# Editing a minibinder against a DUF86 protein

An arginine juts from a helix of the target, a DUF86 domain-containing protein from Pseudomonadota, offering both a positive charge and a long stalk for other side chains to lean on. A 91-residue minibinder was modelled against the surface around it. All structures were predicted, and every effect on binding is a computed judgment of the modelled interface, not a measurement.

Target: MHPDAEKLLWDAQQAADRVARFTKGRTLADYEADDFLRSAVERQFEIVGEALNRLSRVDPATASTIADLPRVVAFRNVLAHGYASVDNRIVWGVIEGSLDSLRAALDRLLAQP

Starting binder: GPSELGEKLEEAAKLPKEERQKALKEIVKGHPNPHTAKLKEPYVDILADFLYSYLKEIKEISDKGDEEKKRKLVEKIKERLEELIEQLAQQ

Predicted structure:
Amino acid sequence: MHPDAEKLLWDAQQAADRVARFTKGRTLADYEADDFLRSAVERQFEIVGEALNRLSRVDPATASTIADLPRVVAFRNVLAHGYASVDNRIVWGVIEGSLDSLRAALDRLLAQP
Amino acid sequence: GPSELGEKLEEAAKLPKEERQKALKEIVKGHPNPHTAKLKEPYVDILADFLYSYLKEIKEISDKGDEEKKRKLVEKIKERLEELIEQLAQQ
């Protein structure tokens, strides 16, 4: 693993864990009603996507083992380019459909000696 | 005839959780739209997540047997899906 990869993985893990904590016990209706929560979650996904995008440049071999990486980087691009019109269902779908598997992959990689 | 998207979403909602994402990706890839073939794979994944967000609601409406409400929801999903395909195909 490249020396810089561990920090990028840690940054991604911390941001992904924040999304999980912020959204624990919440519903899509809660998410749609709470612009503070939406802003916090979107910012954390931007951090995750940026860290993983940089990981793919610094350590392509490690990055290739993260199945969700291309989706999360593409999702960060959606947030950056369509921020004013970001669809809450897309964000919530990523939370319900992809967040757990991403966090598991990051935990596994960071647990390696 | 009957809505193909609605039937596919109902079928996906009945699958075990770990199988739903693959089924939804196939729904996105098979959706009849001029821009679907231009979608890069990560954007197909994002659209599958979008559809996933509706599966609980579709299942609940189907369980109640409210065909008119289901039809209206599916029309809304289809319209939004086509807008998103067009936008994301340019990425």

That arginine is the target's R89. The binder's third helix met it with F50, S53, Y54 and E57. Earlier in the same helix, D45 and D49 paired with the target's R71, while P42, Y43 and I46 covered its nonpolar P70, A74, F75 and V78.

Each variant was built from, and compared with, the parent sequence, meaning the best design up to that point. All edits were to the binder.

## Q21→Y

Q21→Y, in the second helix, left predicted binding about the same. The glutamine had grazed the target's R71 and G97, and the tyrosine merely grazed R71 and S98. The binder's K17 gained a salt bridge to the target's D100, and its Y52 reached G97, but the edit was not kept.

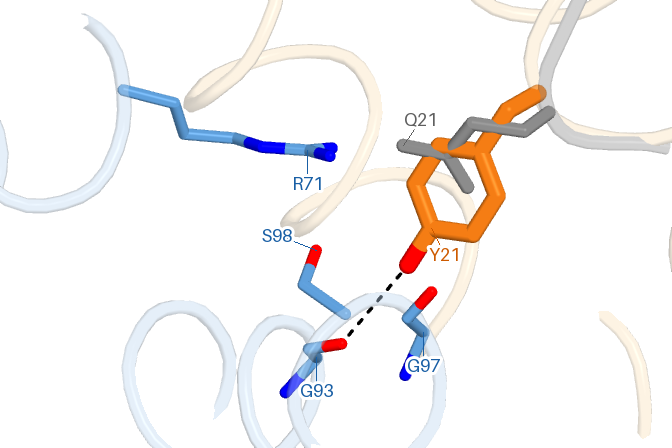
Q21→Y beside the target's R71, G93, G97 and S98, with the old side chain gray, the new one orange and target residues blue. Only one of the repeated predictions is pictured each time, with dashes for its possible hydrogen bonds; only those that persist from model to model count as bonds in the text.

## F50→H and R80→E

With F50→H and R80→E, predicted binding was far weaker, and the binder had no reliable placement. F50 had rested against the target's R89 and I90, while R80, in the fourth helix, formed a salt bridge with its D87. Histidine is more polar than phenylalanine, and glutamate would repel D87, so either edit could have been responsible.

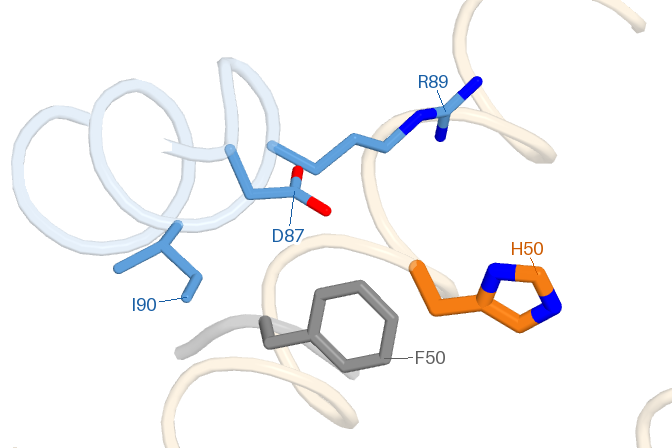
F50→H near the target's D87, R89 and I90, with the variant laid onto the parent's pose.

## Y43→E and K70→L

The pair Y43→E and K70→L was computed to be unfavorable, and the docking became uncertain. Y43 had covered the target's A74 and V78, whereas K70, in the fourth helix, had no lasting contact. This variant could not separate their effects.

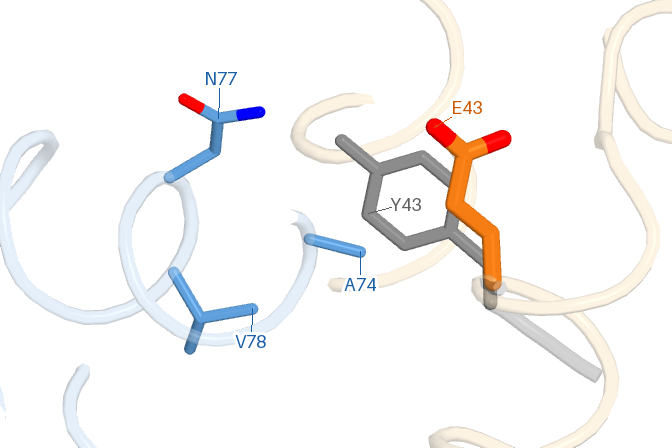
Y43→E beside the target's A74, N77 and V78.

## P42→F and Y52→R

P42→F with Y52→R made predicted binding much weaker, leaving no trustworthy pose. P42 had touched the target's P70, and Y52 had lain against its E96. A bulky ring may not fit in the proline's place, or a flexible arginine may be a poor substitute for tyrosine's flat face, even beside an acid.

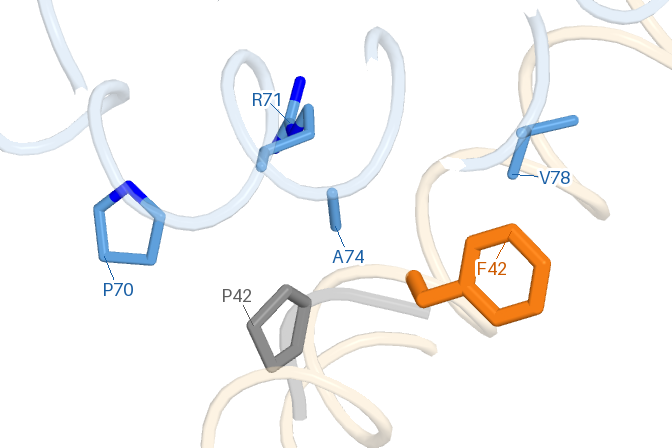
P42→F near the target's P70, R71, A74 and V78, with the variant superposed on the parent's pose.

## Y43→K

Predicted binding was weaker with Y43→K alone. The lysine kept no stable hold on the target, giving up tyrosine's contacts with A74 and V78. That loss may have mattered in this parent, though the added positive charge could also have contributed.

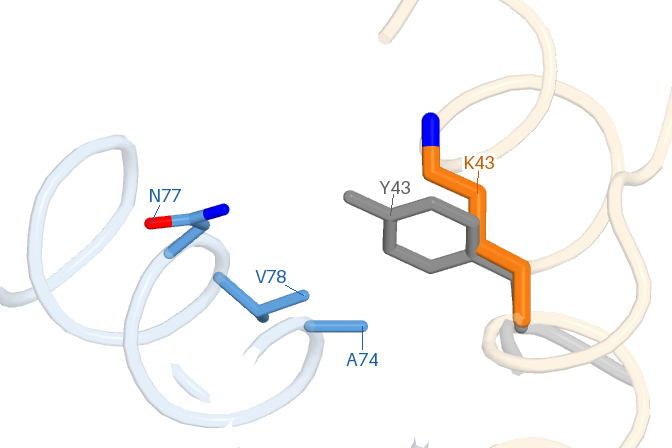
Y43→K next to the target's A74, N77 and V78.

## Q21→Y and D49→S

Q21→Y combined with D49→S gave stronger predicted binding, and both edits entered the parent sequence. D49 had touched the target's G93 and V94, formed a salt bridge with R71 and hydrogen-bonded to S98. Serine kept only the G93 contact. Y21, however, now settled against R71 and G97 and hydrogen-bonded to the backbone of G93. The binder's K17 also bonded to the target's E96 backbone, and I46 reached I90, while P42 shifted from P70 to A74 and Y43 lost A74.

Since Q21→Y alone had made little difference, the smaller serine plausibly gave the ring room to approach. D49→S was not tested without the tyrosine.

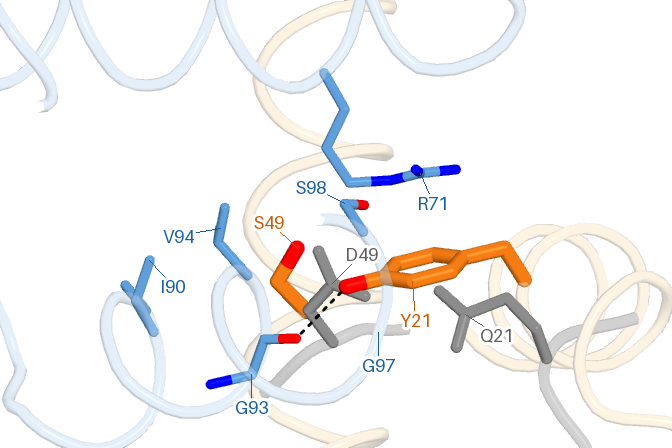
D49→S and Q21→Y among the target's R71, I90, G93, V94, G97 and S98.

## S53→H and E57→K

S53→H together with E57→K was computed to be strongly unfavorable, and no dependable pose emerged. Both original residues had engaged the target's R89, S53 through close contact and a backbone hydrogen bond, E57 through a salt bridge. Histidine may have crowded the arginine, and lysine may have repelled it.

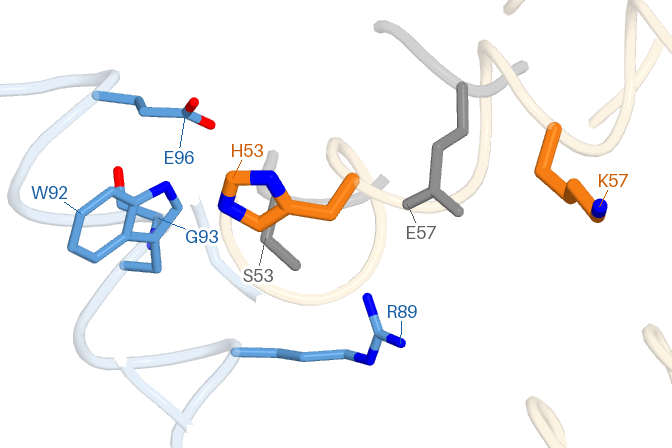
S53→H and E57→K near the target's R89, W92, G93 and E96.

## S49→T

After S49→T, predicted binding was far weaker and the binder's position was unresolved. Serine had sat directly against the target's G93. Glycine has no side chain, so a partner can come very close, and threonine's extra methyl group probably did not fit. Branching next to the backbone also suits helices poorly.

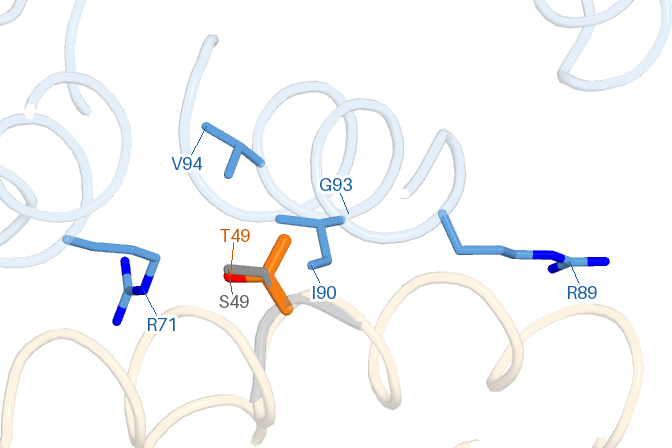
S49→T near the target's R71, R89, I90, G93 and V94, with the variant overlaid on the parent's pose.

## Y52→N

Y52→N weakened predicted binding. Tyrosine had spread across the target's E96 and G97, but the shorter asparagine only brushed E96. The binder's Y21 also lost its hydrogen bond to the G93 backbone, and P42 slipped back from A74 to P70. A broad ring seems to suit this flat stretch of helix.

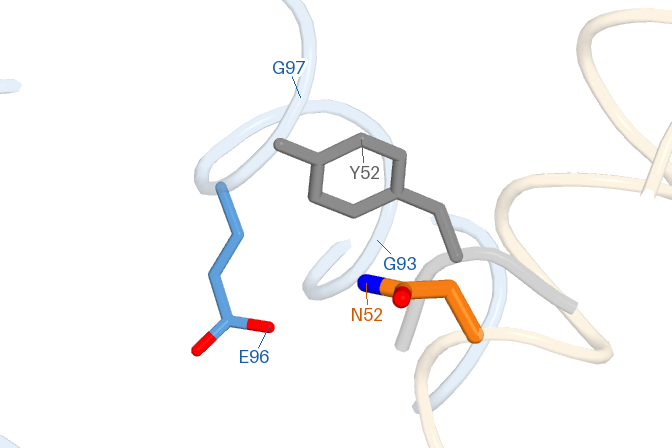
Y52→N opposite the target's G93, E96 and G97.

## E57→R

On its own, E57→R was computed to be highly unfavorable, with no credible docking. It replaced the acid that paired with the target's R89 with another arginine. Repulsion is the likely cause, and would also fit the earlier variant carrying lysine here.

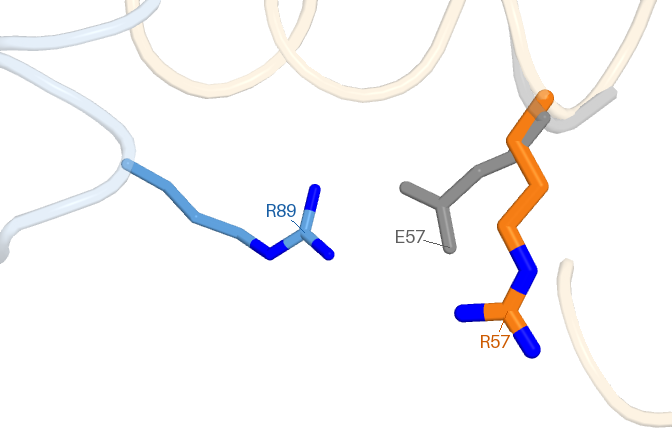
E57→R beside the target's R89.

## Y43→L and S53→K

Predicted binding became much weaker with Y43→L and S53→K, and the complex could not be modelled with confidence. Y43 had touched the target's V78, and S53 had nestled against its R89. Lysine would bring bulk and like charge to that arginine, but the leucine's share of the loss is unknown.

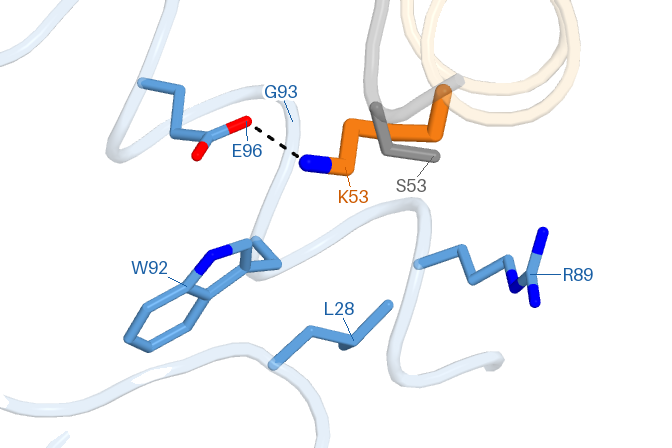
S53→K among the target's L28, R89, W92, G93 and E96.

## Y54→Q

Y54→Q was computed to be favorable and was carried forward. Tyrosine had pressed against the target's R89, while glutamine only skimmed R89 and L28. The binder's S53 now touched W92 and exchanged its earlier hydrogen bond for one to R89's backbone. E57 lost its salt bridge, P42 lost A74, and the binder's R80 came close to the like-charged R89. Removing the ring may have let the helix seat better around S53, enough to offset those costs.

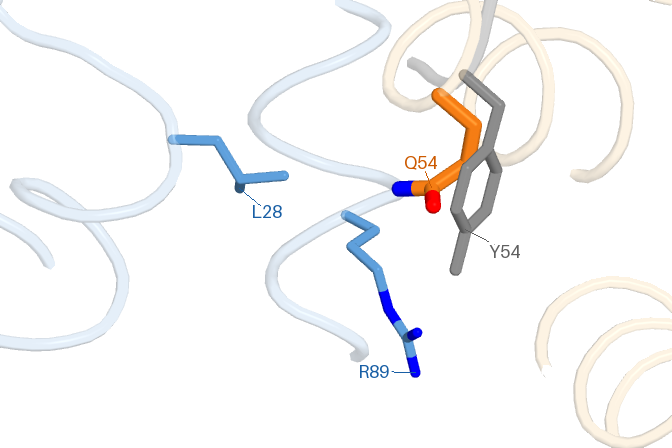
Y54→Q next to the target's L28 and R89.

## Y52→I and R80→D

The variant with Y52→I and R80→D had far weaker predicted binding and no settled pose. It removed both the ring lying over the target's E96 and G97 and the salt bridge to its D87. Either loss could explain the result, which echoed earlier variants that replaced Y52 or made position 80 acidic.

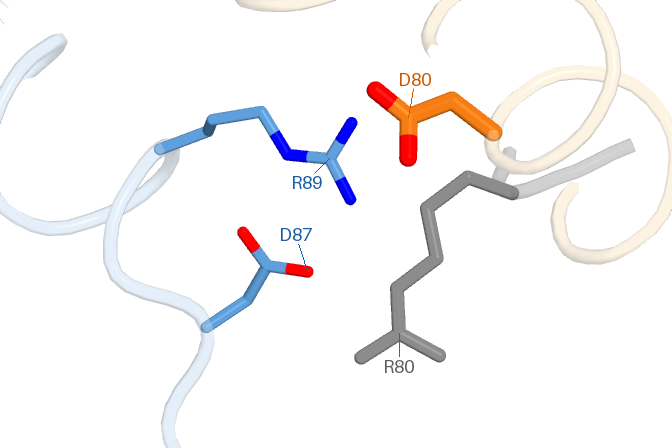
R80→D near the target's D87 and R89, with the variant placed on the parent's pose.

## Y43→E and I61→L

Y43→E paired with I61→L strengthened predicted binding, and both were kept. Glutamate gave up tyrosine's contact with the target's V78, and neither residue at position 61, farther along the third helix, consistently touched the target. The contacts do not explain the gain. Y43→E had fared worse with K70→L in an earlier parent, so neither edit can take sole credit.

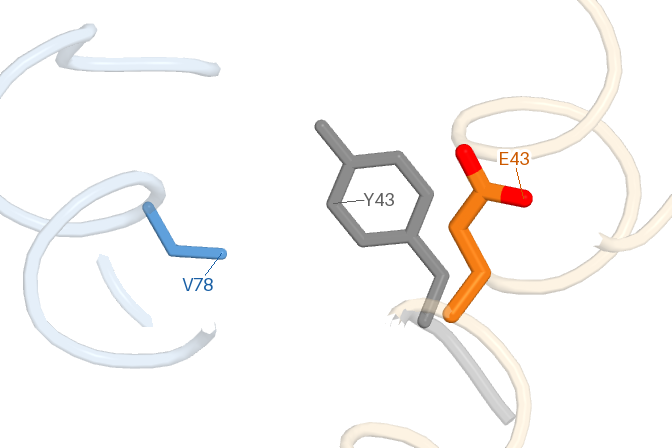
Y43→E beside the target's V78.

## E43→F

E43→F was computed to be very unfavorable, and the pose became unreliable. The glutamate had made no persistent target contact, so no lost interaction accounts for this. Nor is a ring simply forbidden, since earlier parents had tyrosine here. Position 43 seems to depend on its context.

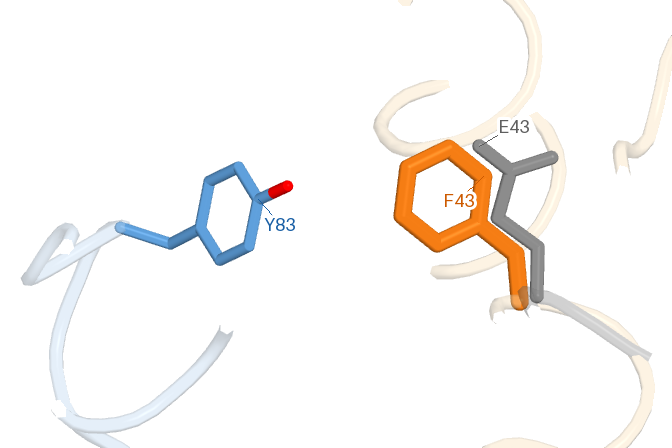
E43→F and the target's Y83, with the variant laid over the parent's pose.

## S53→G and E82→D

With S53→G and E82→D, predicted binding was weaker. Serine had hydrogen-bonded to the target's R89 backbone and fitted against R89 and W92. Glycine made only glancing contacts, although the binder's F50 reached D87 and I90 and its Q54 leaned on R89. Position 82, in the fourth helix, stayed off the interface. The lost serine is the likelier cause, but both edits can also destabilize a helix.

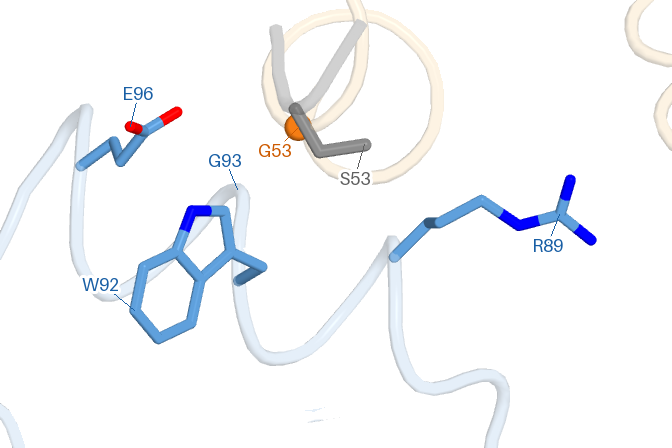
S53→G facing the target's R89, W92, G93 and E96.

## The resulting design

The best design carried Q21→Y, Y43→E, D49→S, Y54→Q and I61→L. Its predicted binding was far stronger than the starting binder's, and its interface was modelled with confidence.

Final binder: GPSELGEKLEEAAKLPKEERYKALKEIVKGHPNPHTAKLKEPEVDILASFLYSQLKEIKELSDKGDEEKKRKLVEKIKERLEELIEQLAQQ

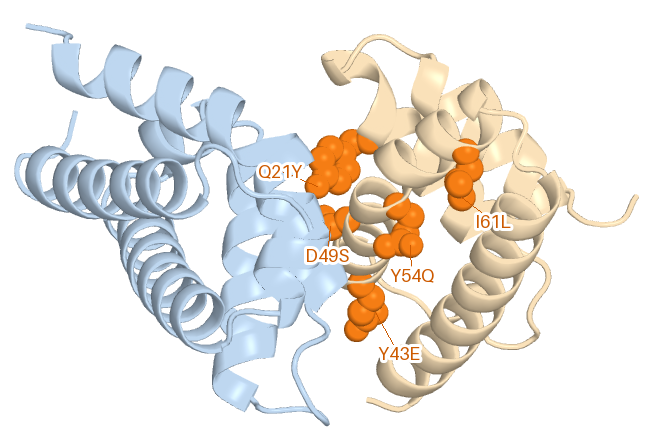
The whole final complex, with the target pale blue, the binder pale orange and side chains that differ from the start as orange spheres.

## What this target wants

The predictions favor small residues where the binder's third helix meets the target most closely, with rings alongside. Serine suited position 49, against the target's G93, when accompanied by Y21 over R71 and G97. Serine also suited position 53, by R89 and W92, though it was only ever replaced alongside another edit. Y52 supplied a broad face for E96 and G97, while position 54 did better with glutamine than tyrosine.

Around these, the final model placed the binder's nonpolar I46 against the target's A74, F75, V78 and I90, and F50 against R89. Salt bridges joined the binder's K17, D45 and R80 to the target's D100, R71 and D87, respectively, and the binder's Q91 touched the target's Y83. These roles were not tested by single edits.

The predictions argue against threonine at 49, losing the ring at 52 and positive charge at 57. Less directly, they discourage bulky residues or glycine at 53 and acids at 80. At 43, they favor keeping glutamate in the final background, with L61, and avoiding phenylalanine.